Biochemist: How does an antibody grip a patch where acidic side chains, costly to strip of water, lie among nonpolar ones? That is the problem on large ribosomal subunit protein bL9 from the Patescibacteria group.

The target sequence: MKVVLVQNVSGLGKADEVKEVADGYARNFLFAKNLAVPATSKILSDLAARQAKKTKNAEQDLRDQQATAEKLDGREVFVKEKASESGALYAAVGPQKISEALKKMGFAVNKNKIILKPIKEAGEYKAKIKLGHGLEAEITIVVNLV

The starting antibody Fv: VH: EVQLVESGGGLVKPGGSLKLSCTASGFTEDFLYSSWVRQTPEKRLEWVAFIRRRYGSKYYPDTVKGRFTISRDNAENTLYLQMSSLKSEDTAIYYCARRDGGKSVYWGLGTTLTVSS VL: DIQMTQSPSSLSASLGGRVTITCKASQDATDRFAWYQHKPGKGPRLLIHYVSLRQPGIPSRFSGSGSGRDYSFSISNLEPEDVATYYCLQYGPDPSFGAGTKLELK

Co-folded model of the target and the binder:
Amino acid sequence: MKVVLVQNVSGLGKADEVKEVADGYARNFLFAKNLAVPATSKILSDLAARQAKKTKNAEQDLRDQQATAEKLDGREVFVKEKASESGALYAAVGPQKISEALKKMGFAVNKNKIILKPIKEAGEYKAKIKLGHGLEAEITIVVNLV
Amino acid sequence: EVQLVESGGGLVKPGGSLKLSCTASGFTEDFLYSSWVRQTPEKRLEWVAFIRRRYGSKYYPDTVKGRFTISRDNAENTLYLQMSSLKSEDTAIYYCARRDGGKSVYWGLGTTLTVSS
Amino acid sequence: DIQMTQSPSSLSASLGGRVTITCKASQDATDRFAWYQHKPGKGPRLLIHYVSLRQPGIPSRFSGSGSGRDYSFSISNLEPEDVATYYCLQYGPDPSFGAGTKLELK
């Protein structure tokens, strides 16, 4: 009979796989131990629908990340900081500061996705933003003095 | 040192077409953006075309939109401006301006377009 | 289109002196503001962008300031090589230049 595994079964297969097994093995072991269910047309239909939704969600996430990459790439992030008489910033500008500035602009970017050497003087700098699906964007950081 | 050299200017009748070129020489990375800027006989500067390296966004002011097309050939390190339906008010010195990945902006010496009947 | 009102159209100053040029944009330039120098027979030269950031090799006697719609550019300790026409530029989605200021020495 055909069965759908509900968890990994050593020597047989992984969760959500469809397997052909002997009827006695299914009834006396797999079903009795809640390791599988009968591969009814309803269960197979539900499994296919779940897989289709998972694929659709992944495709939508890729499209969302592509749109974010296009909006971020070449984007300017303005930061105003105080400096000493020598021109050195009192606090270096790092990924945390840039993450906060991006959030105010409507971009939710975790600081650990921002590749930036600490900025110690006013000026123009580049940073890389790592996005999902291997996508990247390059932003321009403009540090002006208050 | 990076140098930009414009070419293709000349005398053209109204309604005519012309293609300008701007070739970069010296060590060059991909330019972040590239543009054409013109100086009119009245000494006004006008930005007439812009192209970004990534995603290829292009910009044209209304005065040239639909008549001018900016393009680039990264393999030959060359920027183009295709101009059509030329008018007398397009008479100008045309400059190529390009920004590298660092802080430098490079300009050529210009090429002159005269549109006269 | 964003209109730029650059003032004055021309000015004359002594060596070692100081000059100030102003530009007013018809809309907020959002800190995307630059100053160019242009001499006959040469391409334009970017001096300052992002309001106050000097390009490499530009002396500190060139300075820029401003915000919103109102921007200023100053040259101190004027030298003979500063004779040129100066242009402001806002470079948001619709870049536009000011009409220029011709600087001469007395």
């Amino acid at each position: 009979m055909k069965v759908v595994l509900v968890q990994n079964v050593s020597g047989l297969g992984k969760a959500d796989e469809v397997k052909e097994v002997a009827d006695g093995y299914a009834r006396n072991f797999l079903f009795a131990k809640n390791l599988a269910v009968p591969a009814t047309s309803k269960i197979l239909s539900d499994l296919a629908a779940r897989q289709a939704k998972k694929t659709k969600n992944a495709e939508q996430d890729l499209r969302d990340q592509q749109a974010t990459a296009e909006k971020l790439d070449g984007r300017e992030v303005f930061v105003k900081e105080k400096a000493s008489e020598s021109g050195a910033l009192y606090a270096a500008v790092g990924p945390q500061k840039i993450s906060e500035a991006l959030k105010k602009m409507g971009f939710a970017v975790n600081k650990n996705k921002i590749i930036l050497k600490p900025i110690k003087e006013a000026g123009e700098y580049k940073a890389k933003i790592k996005l999902g699906h291997g996508l990247e964007a390059e932003i321009t950081i403009v540090v002006n003095l208050v | 040192e990076v140098q930009l050299v414009e070419s293709g200017g000349g005398l053209v009748k109204p309604g005519g077409s012309l293609k300008l070129s701007c070739t970069a020489s010296g060590f060059t990375e991909d330019f972040l953006y590239s543009s054409w800027v013109r100086q009119t006989p009245e000494k006004r500067l006008e930005w007439v075309a812009f192209i970004r390296r990534r995603y290829g966004s292009k910009y044209y002011p209304d005065t040239v939109k639909g008549r001018f097309t900016i393009s680039r050939d990264n393999a030959e390190n060359t920027l183009y401006l295709q101009m059509s339906s030329l008018k007398s008010e397009d008479t100008a010195i045309y400059y190529c301006a390009r920004r590298d990945g660092g802080k430098s902006v490079y300009w050529g010496l210009g090429t002159t377009l005269t549109v006269s009947s | 289109d964003i209109q730029m009102t650059q003032s004055p159209s021309s000015l004359s100053a002594s060596l070692g002196g100081r000059v100030t040029i102003t530009c007013k944009a018809s809309q907020d330039a959002t800190d995307r503001f630059a100053w160019y120098q242009h001499k006959p027979g040469k391409g334009p030269r970017l001096l300052i962008h992002y309001v106050s950031l000097r390009q490499p090799g530009i002396p500190s006697r060139f300075s820029g300031s401003g915000s919103g719609r109102d921007y200023s550019f100053s040259i101190s300790n004027l030298e003979p090589e500063d004779v040129a026409t100066y242009y402001c530029l806002q470079y948001g989605p619709d870049p536009s230049f000011g009409a220029g200021t011709k600087l001469e020495l007395k």

Structural biologist: Every structure and effect here comes from comparing computed models, not from measurement. H: and L: mark the antibody's heavy and light chains, each numbered sequentially, and target residues have no prefix. The starting design is our reference until a candidate betters it.

Biochemist: What about L:D31F with L:S52R? In CDR-L1, L:D31 rests against F78, and in CDR-L2, L:S52 hydrogen-bonds to N144.

Structural biologist: Predicted binding is essentially unchanged. The phenylalanine still meets F78, while the arginine finds no lasting partner, so the N144 bond may be dispensable.

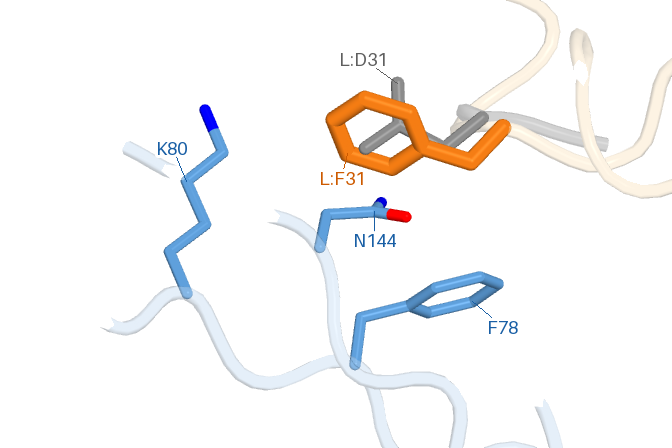
L:D31F near F78, K80 and N144, with the old side chain gray, the new one orange and target residues blue. Dashes in these pictures mark polar contacts in a single prediction; some don't hold up in repeat predictions, and the text doesn't count them.

Biochemist: Take H:R54H, H:K103R and L:R32H. H:R54 in CDR-H2 forms a salt bridge with D73, and H:K103 in CDR-H3 grazes E124. L:R32 pairs with E76 and lies against F78.

Structural biologist: This is predicted to impair binding severely, with no reliable pose. Histidine is shorter and mostly uncharged, so it probably cannot sustain either salt bridge.

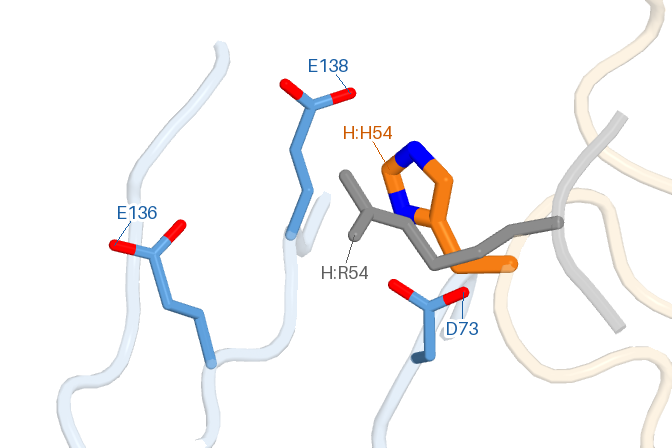
H:R54H with D73, E136 and E138.

Biochemist: And H:R99M with L:Y50V? H:R99 in CDR-H3 pairs with E124. L:Y50 hydrogen-bonds to E76 and covers F78, E124 and V142.

Structural biologist: They are predicted to impair binding, and the model settles on no clear arrangement. Losing the charge, the broad ring or both could be responsible.

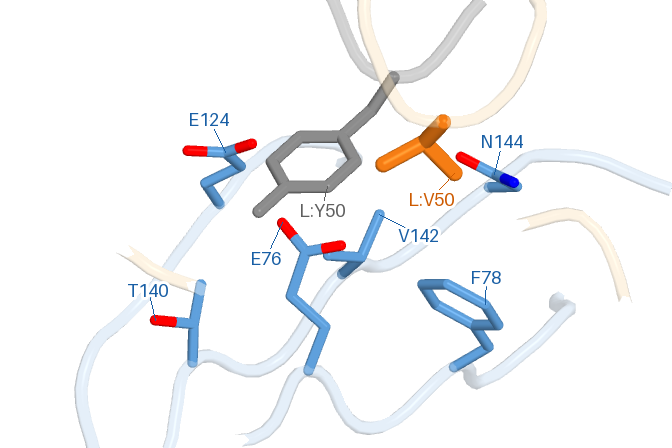
L:Y50V amid E76, F78, E124 and V142.

Biochemist: Suppose we combine H:R54K, H:G102R and L:D31Y. H:R54 holds D73, H:G102 has no regular partner, and L:D31 touches F78.

Structural biologist: The prediction stays about level. Lysine keeps the D73 salt bridge, suggesting that a long, positive side chain suffices. L:Y31 touches F78 and K80, H:R102 stays free, and H:K103 engages E124, all without net gain.

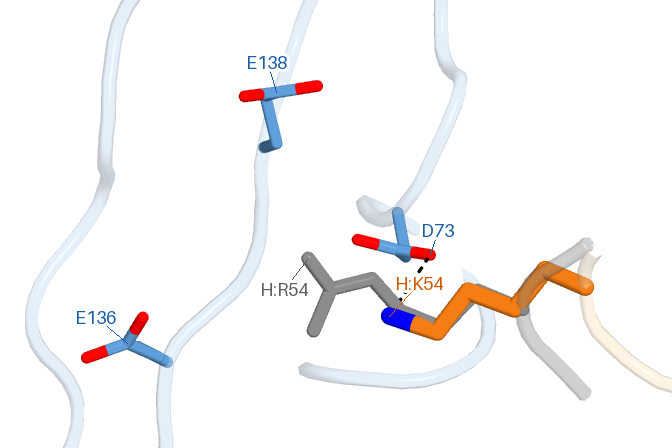
H:R54K beside D73, E136 and E138.

Biochemist: How about H:L32R and H:V105E? The leucine, in CDR-H1, only brushes E138, and the valine has no stable target contact.

Structural biologist: The pair is predicted to improve binding and becomes the reference. H:R32 forms a salt bridge with E138, hydrogen-bonds to T140 and lies along K126, while H:Y55 in CDR-H2 reaches E136. H:E105 stays off the target, so arginine's reach and charge are the likelier cause, though neither substitution appears alone.

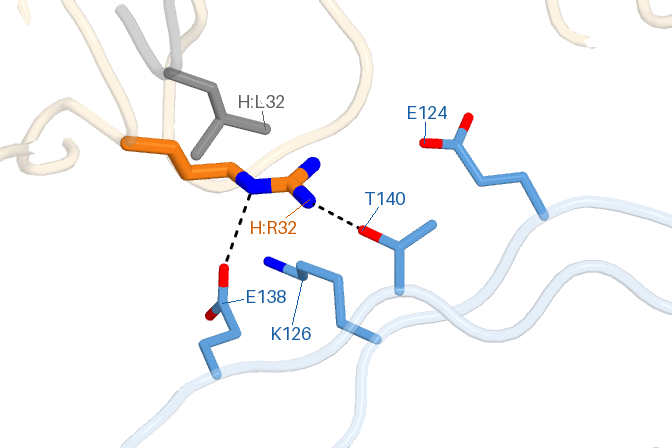
H:L32R among E124, K126, E138 and T140.

Biochemist: On that reference, consider H:R52T, H:R54H and L:Y50K. H:R52 rests on G74, H:R54 now pairs with D73 and E136, and L:Y50 spans the surface from E76 to V142.

Structural biologist: Binding is predicted to be greatly impaired, and no trustworthy pose emerges. Lysine might seem suited to the nearby acids, but it lacks a flat face for F78 and V142. Losing the arginines could matter as much.

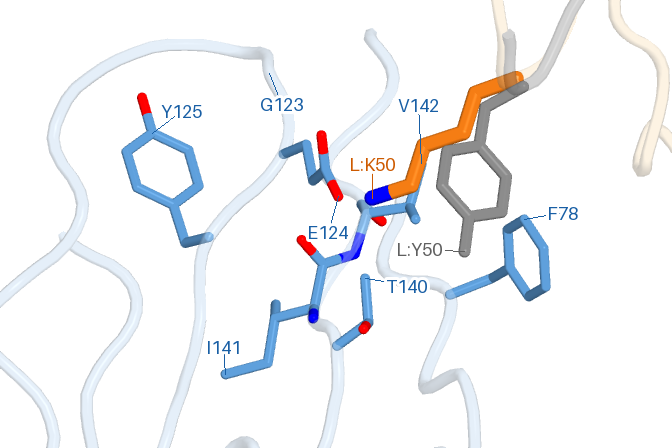
L:Y50K laid onto the earlier design's pose, near F78, E124, T140 and V142.

Biochemist: What of H:Y55H with L:Y50W? H:Y55 lies across A69, E70, D73, L135 and E136, hydrogen-bonding to the E136 backbone. L:Y50 covers F78 and its neighbors.

Structural biologist: A large impairment of binding is predicted, without a credible pose. Aromatic character alone seems insufficient: histidine may be too short, or tryptophan too bulky.

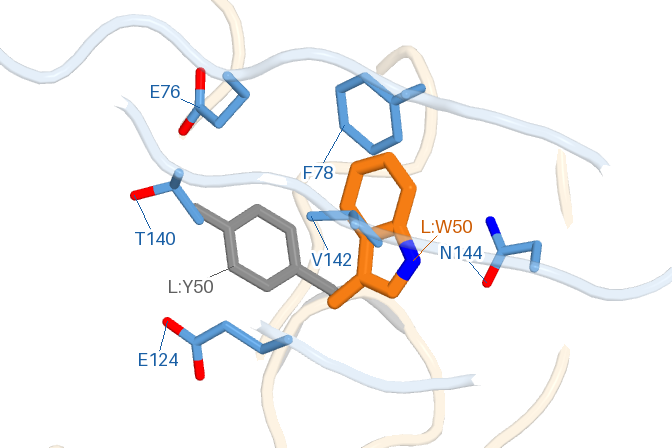
L:Y50W superimposed on the earlier pose, with E76, F78, E124 and V142.

Biochemist: Then H:G101L and L:R32W? The glycine's backbone hydrogen-bonds to K126, and the arginine contacts E76 and F78.

Structural biologist: These are predicted to impair binding sharply, leaving the placement uncertain. Tryptophan cannot balance E76's charge, and leucine may crowd a close backbone approach.

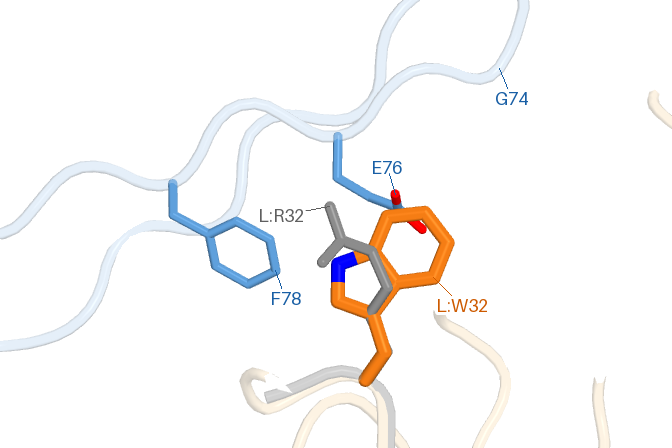
L:R32W placed on the earlier pose, beside G74, E76 and F78.

Biochemist: What happens with L:H49V and L:Y50F? The framework histidine hydrogen-bonds to E124, and the tyrosine to E76.

Structural biologist: Little changes in predicted binding, although the interface shifts. L:V49 only skims E124. L:F50 leaves E76 but touches F78, V79, K80 and V142, and makes a backbone hydrogen bond with N144. H:R32 trades E138 for E76. The hydroxyl therefore looks expendable when the ring stays and contacts can rearrange. The reference stands.

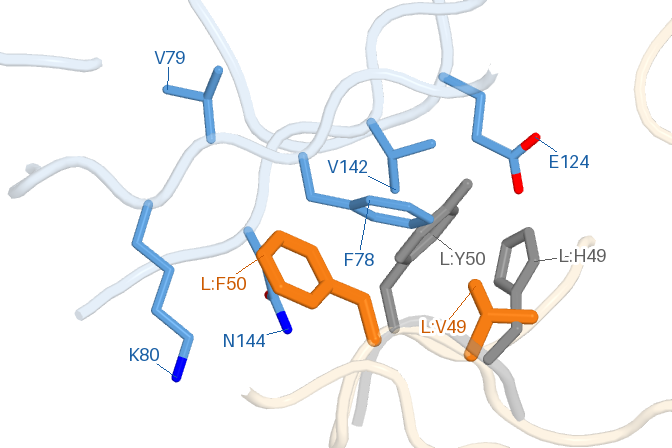
L:Y50F and L:H49V near F78, K80, E124, V142 and N144, with the old binder laid onto the new pose.

Biochemist: Consider L:S52N, L:Q55R and L:Y91W. In the reference, neither CDR-L2 residue has a persistent contact, and L:Y91 in CDR-L3 hardly reaches E76.

Structural biologist: This candidate is predicted to improve binding greatly, and it is the new reference. L:R55 forms a salt bridge with E124, and L:W91 hydrogen-bonds to E76, presumably through its ring NH. L:N52 remains free. H:K103 settles against E124, while L:H49 loses its bond there. Better partners for these glutamates plausibly explain the gain, but the credit cannot be divided.

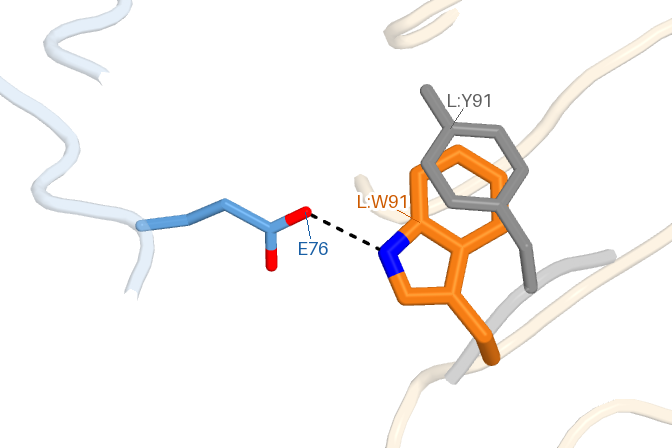
L:Y91W beside E76.

Biochemist: From there, what about H:R54D, H:Y55G and L:A29V? H:R54 pairs with D73, H:Y55 stretches from A69 to E136, and L:A29 makes no regular contact.

Structural biologist: The models predict badly impaired binding and offer no dependable pose. Aspartate would face a like charge at D73, and glycine removes the ring altogether.

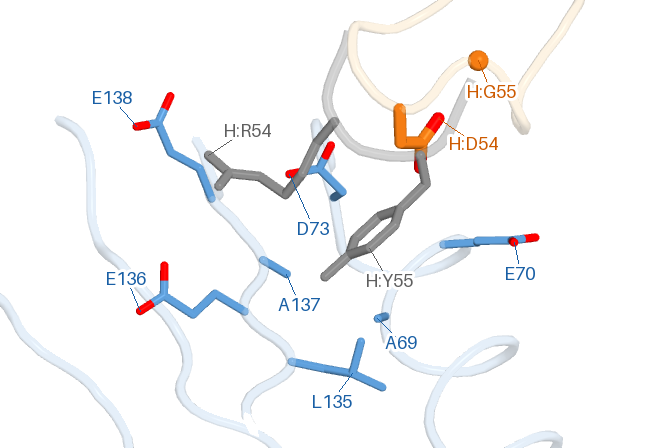
H:Y55G and H:R54D overlaid on the earlier pose, near A69, E70, D73, L135 and E136.

Biochemist: And H:Y55G with L:V51I? That exchanges the same tyrosine, plus a valine with no steady partner.

Structural biologist: This too is predicted to impair binding heavily. Neither new residue holds the target, and L:W91 loses its E76 bond, although H:Y33 and H:R52 gain bonds to the G74 backbone. With H:R54 retained and the other substitution so mild, the missing tyrosine is the probable cause.

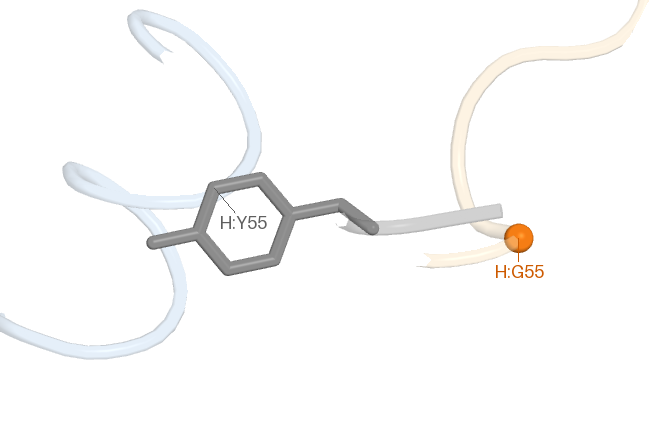
H:Y55G, with the old binder laid onto the new pose and no target residue close enough to draw.

Biochemist: How do H:R32H and H:R54Y fare? In this reference, H:R32 hydrogen-bonds to T140 and H:R54 pairs with D73.

Structural biologist: The predicted effect is to impair binding. H:H32 hydrogen-bonds to E138, H:Y54 rests on D73 and E138, and H:R52 takes over the D73 salt bridge. However, CDR-H3 loses the H:R99 salt bridge to E124 and the H:G101 bond to K126. The new contacts apparently fail to repay those losses.

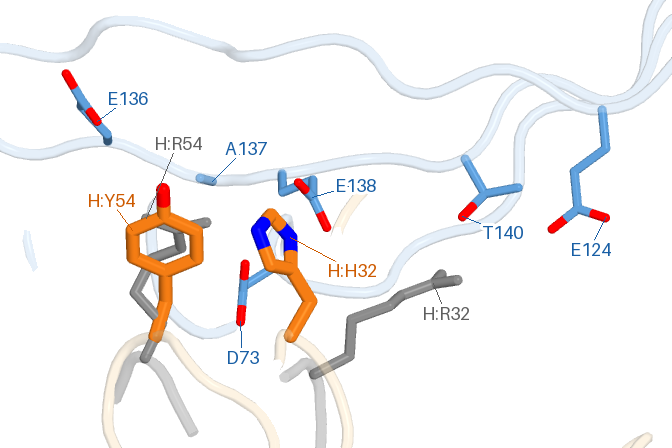
H:R54Y and H:R32H with D73, E124, E136, E138 and T140.

Biochemist: What about H:G102N with L:R32L? The glycine has no fixed partner, while the arginine sits against E76 and F78.

Structural biologist: Strongly impaired binding is the prediction, with no convincing pose. Leucine could touch F78 but offers E76 no countercharge. Replacing glycine might also strain the loop.

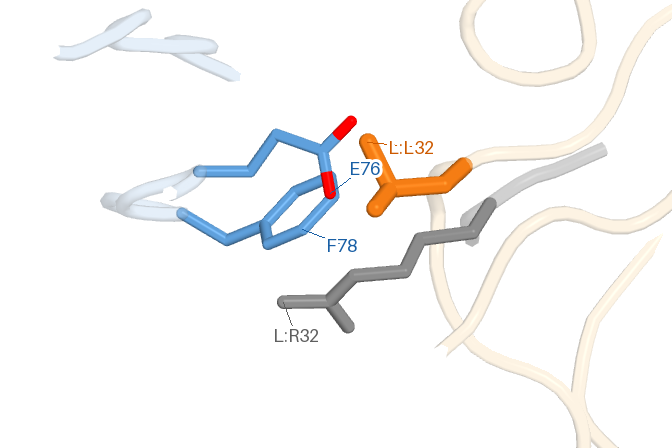
L:R32L set on the earlier pose, next to E76 and F78.

Biochemist: And H:S57Y with L:R32H? The serine, in CDR-H2, just grazes E70, and L:R32 pairs with E76.

Structural biologist: Together they are predicted to impair binding markedly, and the pose is unresolved. The recurring loss of L:R32 points to its salt bridge, although a bulky tyrosine could contribute.

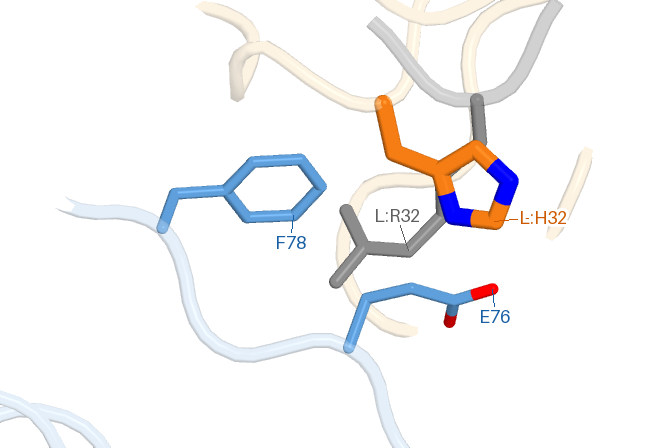
L:R32H near E76 and F78.

Biochemist: Take H:R54H, H:Y55S and L:R32T. The arginines hold D73 and E76, and the tyrosine bonds to the E136 backbone.

Structural biologist: A severe impairment of binding is predicted, and no firm pose appears. Serine and threonine are polar, but probably too short to replace those contacts.

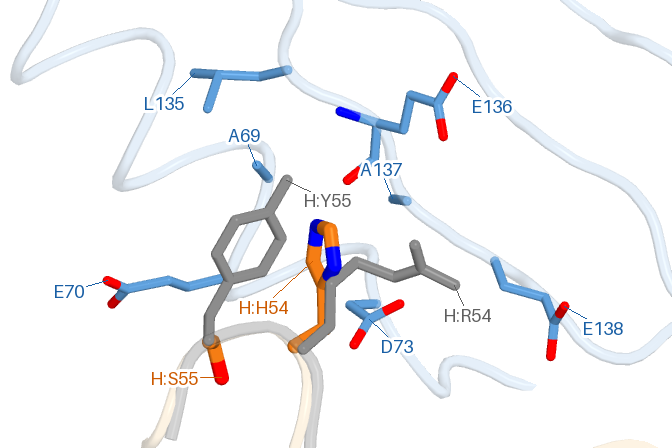
H:Y55S and H:R54H on the earlier pose, with A69, E70, D73, L135 and E136.

Biochemist: What of H:Y55K, H:R99K and L:Y50S? H:Y55 covers A69 and L135, H:R99 pairs with E124, and L:Y50 covers F78 and V142.

Structural biologist: These are predicted to impair binding greatly, again without a reliable pose. Extra positive charge does not seem to compensate for removing both rings, and the effect of H:R99K cannot be separated out.

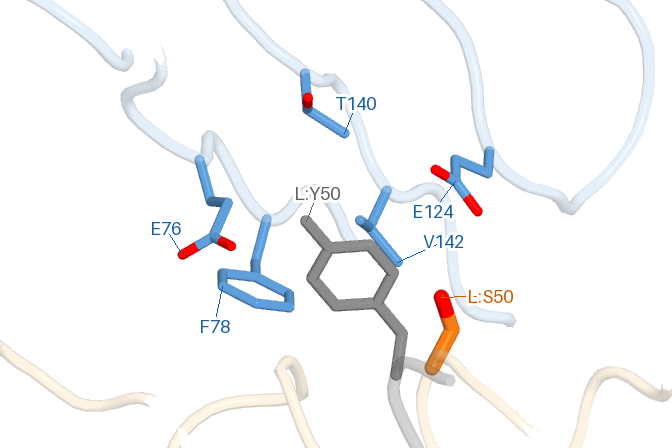
L:Y50S mapped onto the earlier pose, amid E76, F78, E124, T140 and V142.

Biochemist: Which design comes out best overall?

Structural biologist: The one carrying H:L32R, H:V105E, L:S52N, L:Q55R and L:Y91W. It is predicted to bind far better than the start, with a confidently modelled interface.

Its sequence: VH: EVQLVESGGGLVKPGGSLKLSCTASGFTEDFRYSSWVRQTPEKRLEWVAFIRRRYGSKYYPDTVKGRFTISRDNAENTLYLQMSSLKSEDTAIYYCARRDGGKSEYWGLGTTLTVSS VL: DIQMTQSPSSLSASLGGRVTITCKASQDATDRFAWYQHKPGKGPRLLIHYVNLRRPGIPSRFSGSGSGRDYSFSISNLEPEDVATYYCLQWGPDPSFGAGTKLELK

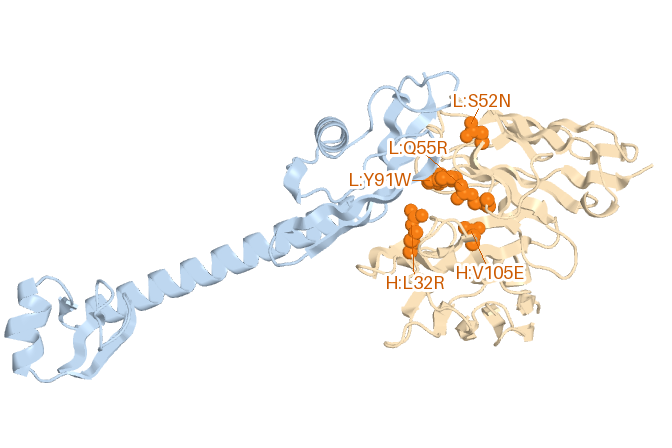
The whole final complex, with the target pale blue, the binder pale orange and side chains that differ from the start as orange spheres.

Biochemist: So what does this target want from a binder?

Structural biologist: The predictions favor long, positive side chains facing its acids: arginine or lysine at H:54 for D73, L:R32 for E76, and H:R99 and L:R55 for E124. They also favor hydrogen-bond donors, with H:R32 reaching T140 and L:W91 reaching E76, and a close backbone approach from H:G101 to K126.

Alongside those belong well-fitted rings: tyrosine at H:55, between the A69 helix and the L135 strand, and tyrosine or phenylalanine at L:50, over F78 and V142. L:31 tolerates aromatics without evident gain.

Since the substitutions come in groups, individual roles remain inferences. Still, the predictions argue against neutral or acidic replacements for the salt-bridging arginines, against shrinking either ring or swapping it for lysine, and against counting on added charge where it has no partner to reach.